Nanobody variants against a DUF2489 domain-containing protein

The target is a DUF2489 domain-containing protein from Gammaproteobacteria: MPYVPAPVIEKLYAFETMSLEQEKIAACEHAKALLNNNSLFIDRVTELSYIGNRIYGQCWETEFHVFGLIASEADHLPLEKVRPLCSKGFLEKSDKEVSELIDFYSQDVENACKAILSKFSNV

The starting nanobody, numbered sequentially along its chain, is: ELQLVESGGGLVQAGGSLTVSCAASGRTLRKFATGWSRQAPGKERELVAGIAGRDFAGYADSVKGRFTISRDNAKNTLYLQMNSLKPEDTAMYYCAASGPASDSSSGGSYDTYWGQGTQVTVSG

A model of the two together, with the target as the first chain:
Amino acid sequence: MPYVPAPVIEKLYAFETMSLEQEKIAACEHAKALLNNNSLFIDRVTELSYIGNRIYGQCWETEFHVFGLIASEADHLPLEKVRPLCSKGFLEKSDKEVSELIDFYSQDVENACKAILSKFSNV
Amino acid sequence: ELQLVESGGGLVQAGGSLTVSCAASGRTLRKFATGWSRQAPGKERELVAGIAGRDFAGYADSVKGRFTISRDNAKNTLYLQMNSLKPEDTAMYYCAASGPASDSSSGGSYDTYWGQGTQVTVSG
Repeated sequence: MPYVPAPVIEKLYAFETMSLEQEKIAACEHAKALLNNNSLFIDRVTELSYIGNRIYGQCWETEFHVFGLIASEADHLPLEKVRPLCSKGFLEKSDKEVSELIDFYSQDVENACKAILSKFSNV
Repeated sequence: ELQLVESGGGLVQAGGSLTVSCAASGRTLRKFATGWSRQAPGKERELVAGIAGRDFAGYADSVKGRFTISRDNAKNTLYLQMNSLKPEDTAMYYCAASGPASDSSSGGSYDTYWGQGTQVTVSG
């Protein structure tokens, strides 16, 4: 698994005191990252569901909808910060499950990421 | 197929409290993003609360601080605790669940399932 430096991890879990504009910028950063590769997939999907809730109050029927349901489906899979506490065998199984989620939801995630960028990236 | 049945609605005085429940059958709610919406006569449906992921809840501004969404995965039941009720909270309350479609093709597809609703009426 790729190493992610601590400052990048801290940015992924930014405090709820962010302004609405900072939330939109963060959403675009996660959307661009997901369109580029699958690094931190579960972490980014989970954070995008949180961002959608903070922007709209709740993420249903918004461009963030799919992230909420993937986060529910994947609630047993480790976030990046807990991976060092997991056995190799568990991580291998978990990474296979993540790969299957990525394949299954690839089109929905792509569409949602593009919708986020279309809506917010000119701010 | 996932089936959702709301209950617990009724008449309540302004300032009072009420809990509505949504019992799910056919599939487990754990794998779904779940939530509550409401619709008053002559108004558009409003999504008031959702819970997904690792029990992360979100709320519409109109109910934030007064309503609490929760779910009990062992009972396959979603709840909405409504406190400090106001006459403008009067509406039909619907529970909903969004998750993987049972008959969808490969390439990712999801459905939203709705209950029939339960009426909440706030007087005063």

All structures here are computed models of target and binder, so every binding outcome is a prediction and not a measurement.

Trial 1 makes the swap A97→L in the binder's CDR3, where alanine only grazes target W60. Predicted binding is essentially unchanged. Leucine also just brushes W60, so its extra bulk seems to add nothing to the interface. The starting design remains the reference, the best design so far and the basis for the next swap.

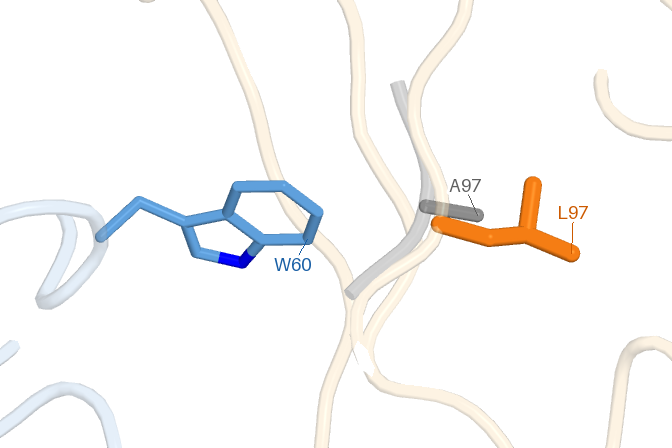
A97→L beside target W60, with the old side chain gray, the new one orange and the target blue. Dashes in these pictures mark polar contacts in a single prediction; some don't hold up in repeat predictions, and the text doesn't count them.

Trial 2 is G53→A in CDR2, where the glycine backbone hydrogen-bonds to target S72. The swap is predicted to impair binding severely. No reliable pose emerges, so there are no new contacts to interpret. Glycine may allow a close approach or backbone shape that a side chain disturbs.

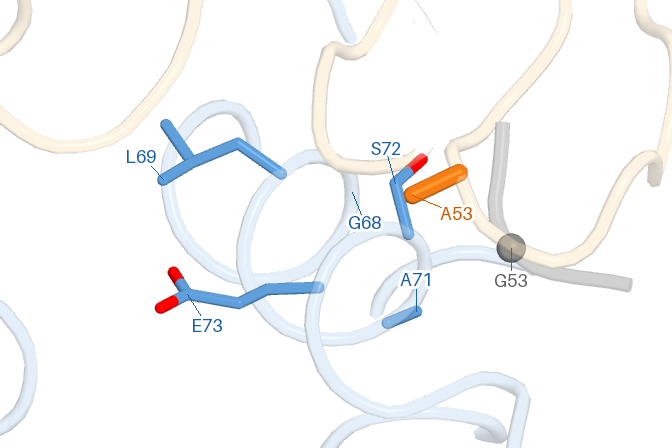
G53→A, laid onto the reference pose, near target G68, L69, A71, S72 and E73.

In trial 3, A33→L changes a CDR1 alanine that rests against target W60 and L69. This is expected to enhance affinity, and the variant becomes the reference. Leucine keeps those partners and also reaches target C59, H65 and G68, probably filling space that alanine leaves empty. The pose shifts: binder K31 gains a salt bridge to target D75 and a hydrogen bond to H76, while binder T34 gains a backbone hydrogen bond to target W60.

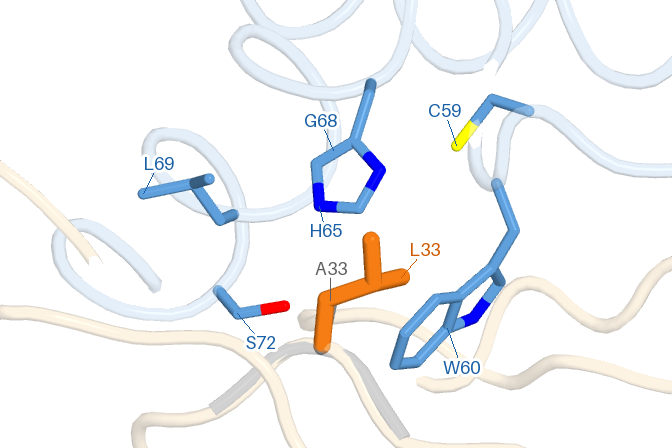
A33→L among target C59, W60, H65, G68, L69 and S72.

Trial 4 tests K31→R in CDR1. Besides its bonds to target D75 and H76, the lysine lies against E73 and hydrogen-bonds to its backbone. Arginine is predicted to impair binding. It only skims target S72, E73 and H76, and binder F32 loses its backbone bond to S72. Positive charge alone appears insufficient here.

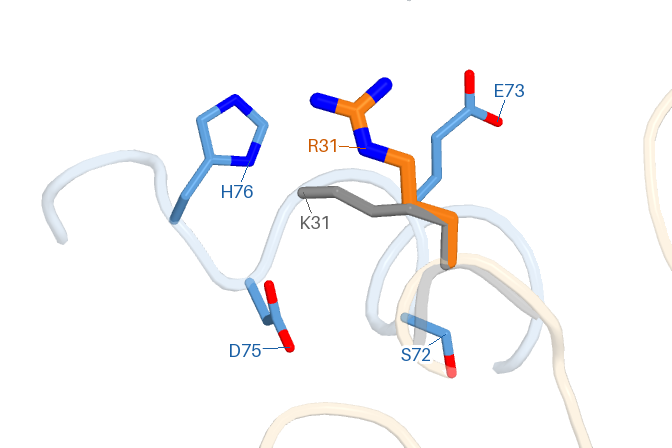
K31→R with target S72, E73, D75 and H76.

Trial 5, R54→M, replaces a CDR2 arginine that contacts target D75 and L79 and hydrogen-bonds to the L77 backbone. The expected result is reduced affinity. Methionine finds no lasting contact, and the binder loses the K31 salt bridge and the T34 backbone bond. The site likely needs arginine's hydrogen-bonding tip, which methionine lacks.

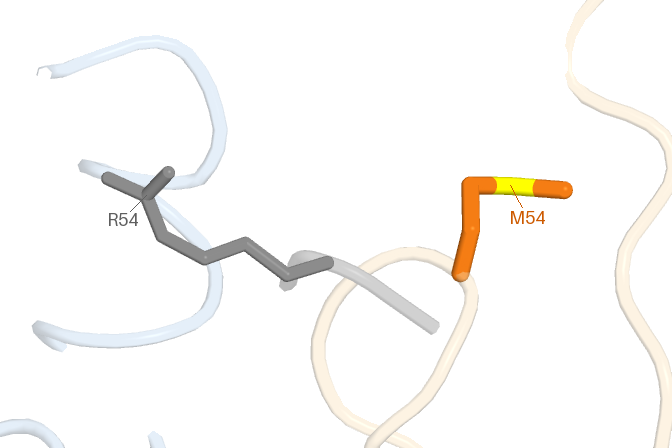
R54→M, with the old binder laid onto the new pose and no target residue close enough to draw.

Trial 6 makes F56→N in CDR2, where phenylalanine leans on target Y50 and N53. The swap is predicted to improve binding and joins L33 in the reference. Asparagine still touches Y50 and hydrogen-bonds to target S49 and N53, while binder A52 settles against target G68. This polar stretch of helix probably suits an amide better than a nonpolar ring.

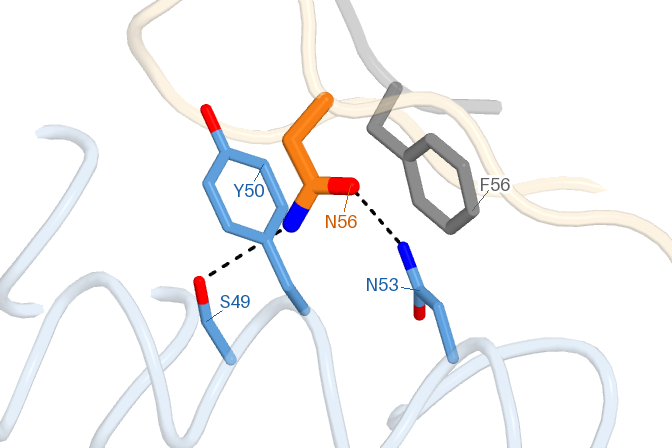
F56→N beside target S49, Y50 and N53.

In trial 7, G99→Y alters a CDR3 glycine in faint contact with target L69. Tyrosine is expected to reduce affinity. It has no steady partner, and the pose shifts. Binder R30 trades its salt bridge with target D75 for contact with E73, and binder L33 leaves target C59. The loop may be unable to house the ring without moving.

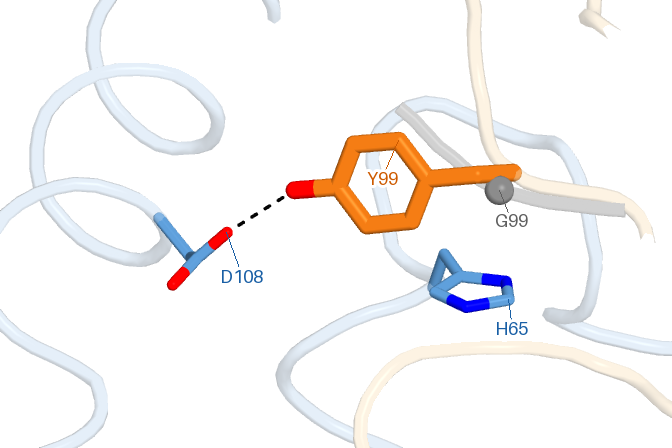
G99→Y near target H65 and D108, with the old binder laid onto the new pose.

Trial 8 is S98→E in CDR3. The serine sits against target W60 and hydrogen-bonds to H65. Glutamate is predicted to impair binding greatly. It hydrogen-bonds to both residues and reaches target L69, but the pose shifts, costing the binder's T34 backbone bond and the contact of its S109 with target F104. A larger side chain apparently fits only at the expense of other contacts.

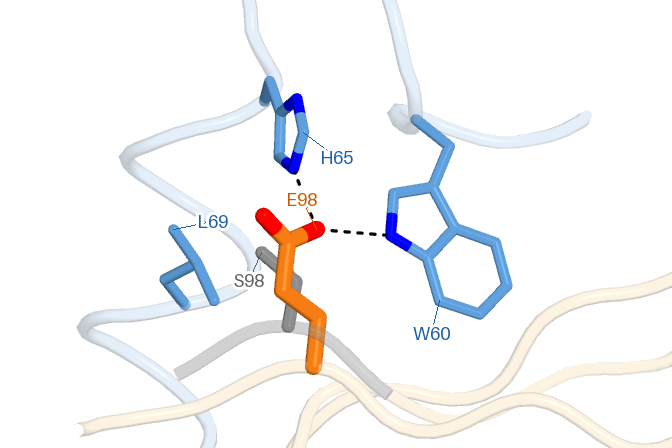
S98→E with target W60, H65 and L69.

Trial 9, P100→V, changes a CDR3 proline that rests on target E73. Affinity is expected to be reduced. Valine holds no stable contact, and in the shifted pose binder L47 leaves target E61 and binder S109 leaves target F104. Proline's rigid ring may help keep the loop in shape.

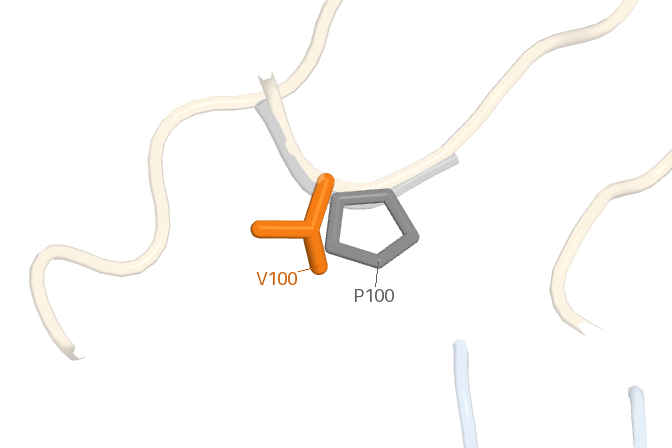
P100→V, with the old binder overlaid on the new pose and no target residue near enough to show.

Trial 10 tests L33→E, replacing the leucine nestled among target C59, W60, H65, G68 and L69. This is expected to reduce affinity sharply. Glutamate hydrogen-bonds to W60 and H65 but no longer packs against C59 or L69, and binder F32 and T34 lose their backbone bonds. Burying a charge in this largely nonpolar patch probably costs more than the new bonds repay.

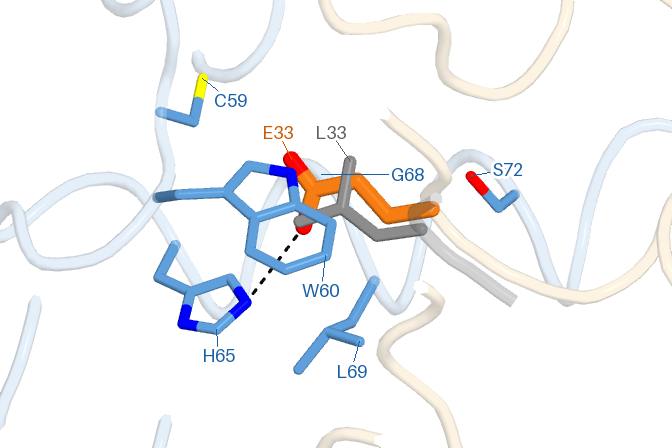
L33→E among target C59, W60, H65, G68, L69 and S72.

With A97→M, trial 11 returns to the alanine at the edge of target W60. Methionine is predicted to impair binding severely. It hardly touches W60 either, yet the pose shifts and binder L33, T34 and S109 lose contacts. The contacts at position 97 do not explain why leucine, tested in the starting design, is tolerated while methionine is not.

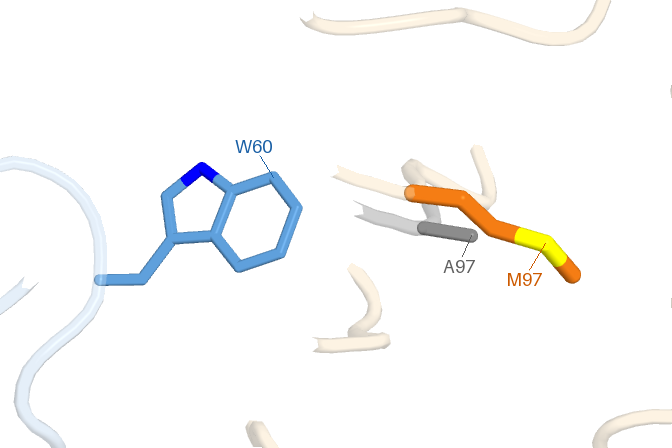
A97→M beside target W60.

Trial 12 makes K31→S. In the model of the current reference, this lysine only brushes target L69, S72 and E73. The swap is expected to reduce affinity. The binder takes a different pose, with serine grazing target L69 and F104. Lysine may help orient CDR1, although its light contacts here leave the reason uncertain.

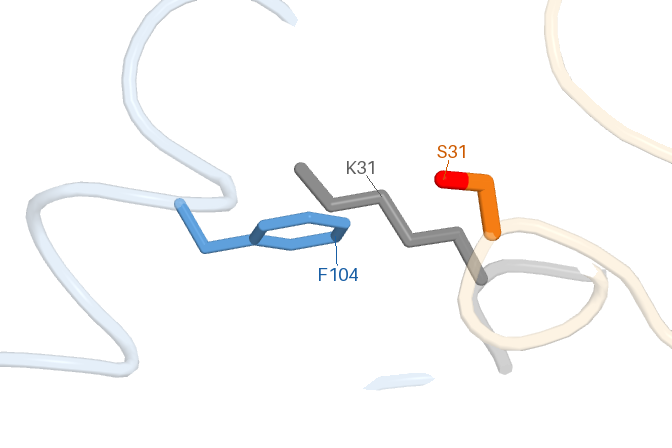
K31→S near target F104, with the old binder laid onto the new pose.

In trial 13, F32→G removes the ring from a CDR1 residue whose backbone hydrogen-bonds to target S72. Binding is predicted to be greatly impaired. Glycine keeps that bond, but binder T34 loses its backbone bond to target W60. The ring may brace CDR1 from within, a job that flexible glycine could not do.

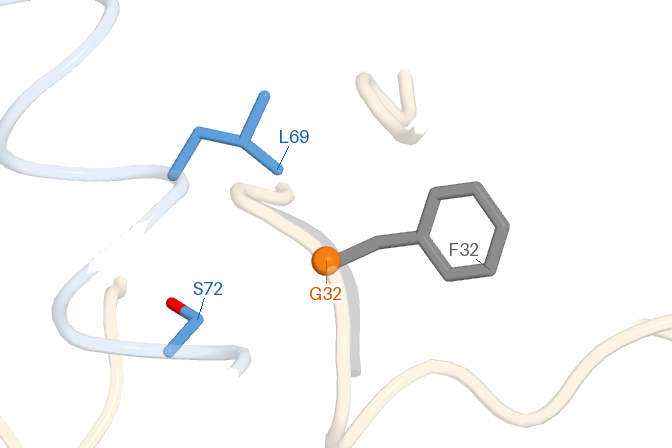
F32→G with target L69 and S72.

Trial 14, G53→V, revisits the CDR2 glycine whose backbone bonds to target S72. Valine is expected to reduce affinity drastically. As with alanine, the complex has no dependable pose, which is consistent with little room or a need for glycine's backbone freedom.

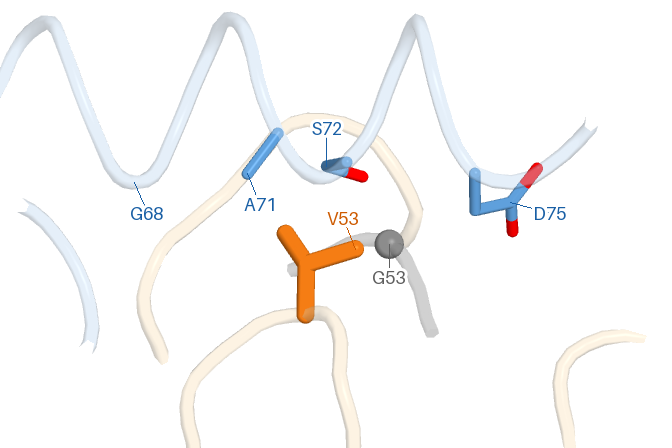
G53→V near target G68, A71, S72 and D75.

Trial 15 is S98→Y, at the serine that touches target W60 and bonds to H65. This is predicted to impair binding heavily. Tyrosine lies against target P2 and E61 instead. As the pose shifts, binder L33 leaves target C59 and L69, and binder R30 loses its salt bridge. Together with glutamate, this suggests that the position needs a small residue.

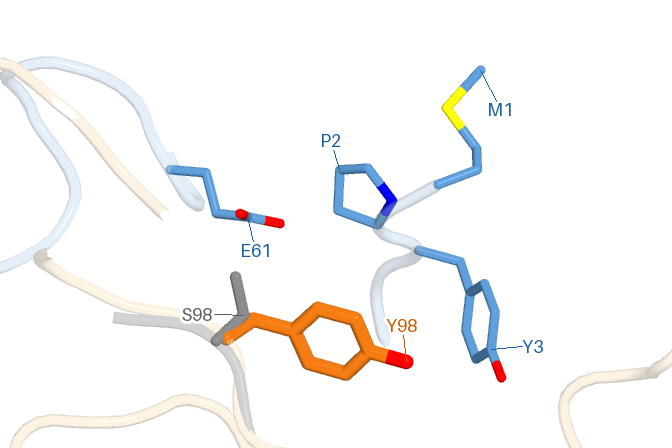
S98→Y near target M1, P2, Y3 and E61, with the old binder laid onto the new pose.

Trial 16 makes G53→S, again at the glycine bonded to target S72. Serine is expected to reduce affinity, though less than alanine or valine did in their comparisons. It rests on target D75 in place of the S72 bond. Binder R30 and K31 gain polar contacts, while binder T34, L47 and R54 lose contacts. A small polar side chain may be easier to accommodate here, but it still seems to disturb the fit.

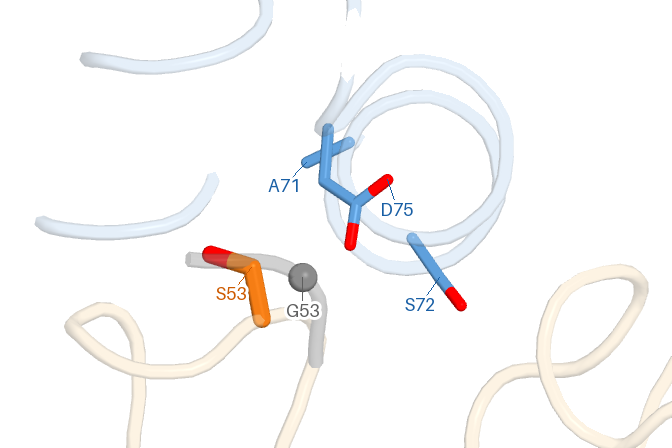
G53→S with target A71, S72 and D75.

In trial 17, G35→I changes a CDR1 glycine that lightly touches target W60. The swap is predicted to impair binding severely. The binder adopts another pose, with isoleucine against target P2. The branched side chain probably takes up space that W60 would otherwise occupy.

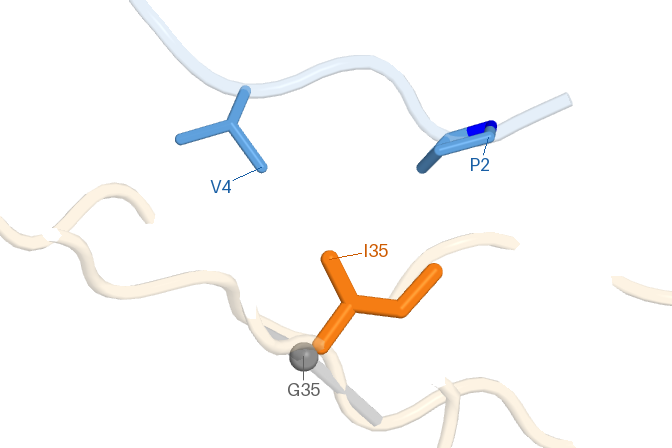
G35→I near target P2 and V4, with the old binder laid onto the new pose.

Trial 18 tests T34→M in CDR1, where the threonine backbone hydrogen-bonds to target W60. Methionine is expected to enhance affinity, and this variant becomes the reference. The backbone bond persists, and binder Y110 gains contact with target Y105. The new side chain makes no target contact of its own, so the benefit is presumably indirect.

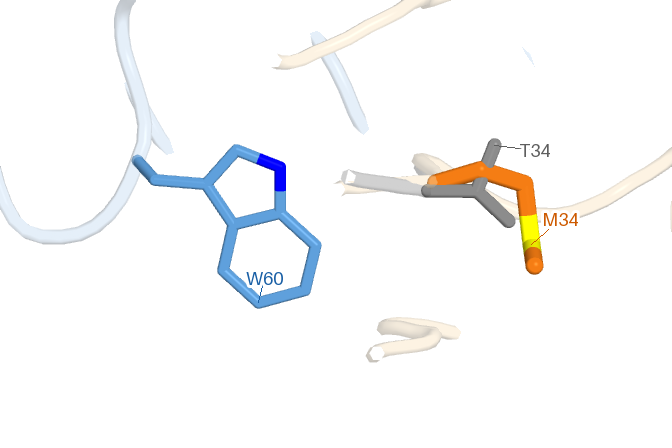
T34→M beside target W60.

The best design overall carries A33→L/T34→M/F56→N, which together are predicted to improve binding greatly over the start: ELQLVESGGGLVQAGGSLTVSCAASGRTLRKFLMGWSRQAPGKERELVAGIAGRDNAGYADSVKGRFTISRDNAKNTLYLQMNSLKPEDTAMYYCAASGPASDSSSGGSYDTYWGQGTQVTVSG

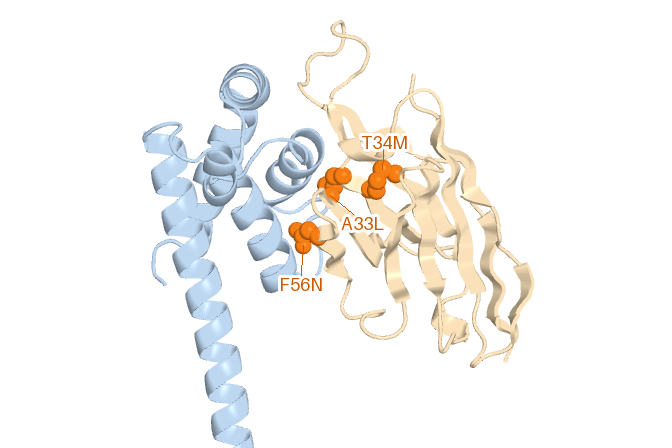
The final complex, with the target pale blue, the binder pale orange and the side chains that differ from the start as orange spheres.

The predictions favor a binder that closes snugly around target W60 and the neighboring helix at H65, G68 and L69. On the binder, this calls for a nonpolar leucine at 33, methionine at 34 with its backbone bonded to W60, and small residues nearby: glycine at 35 and serine at 98. Binder L47, A96 and T112 complete the packing around W60, and binder S109 and Y110 reach target Y105 and D108, though none of these binder positions was varied.

Around that center, the models prefer well-matched polar groups: binder N56 for target S49 and N53, binder R54 for the target loop from D75 to L79, and binder K31 near target E73, D75 and H76. They also favor keeping binder F32, G53, G99 and P100, probably for loop shape and close approach.

The changes to avoid are a negative charge at binder position 33, bulk at 35, 98 or 99, methionine at 97, and a side chain at 53. New hydrogen bonds alone are a poor guide, since both glutamate swaps add them and are still predicted to impair binding greatly. The favored swaps add contacts while preserving the rest of the interface.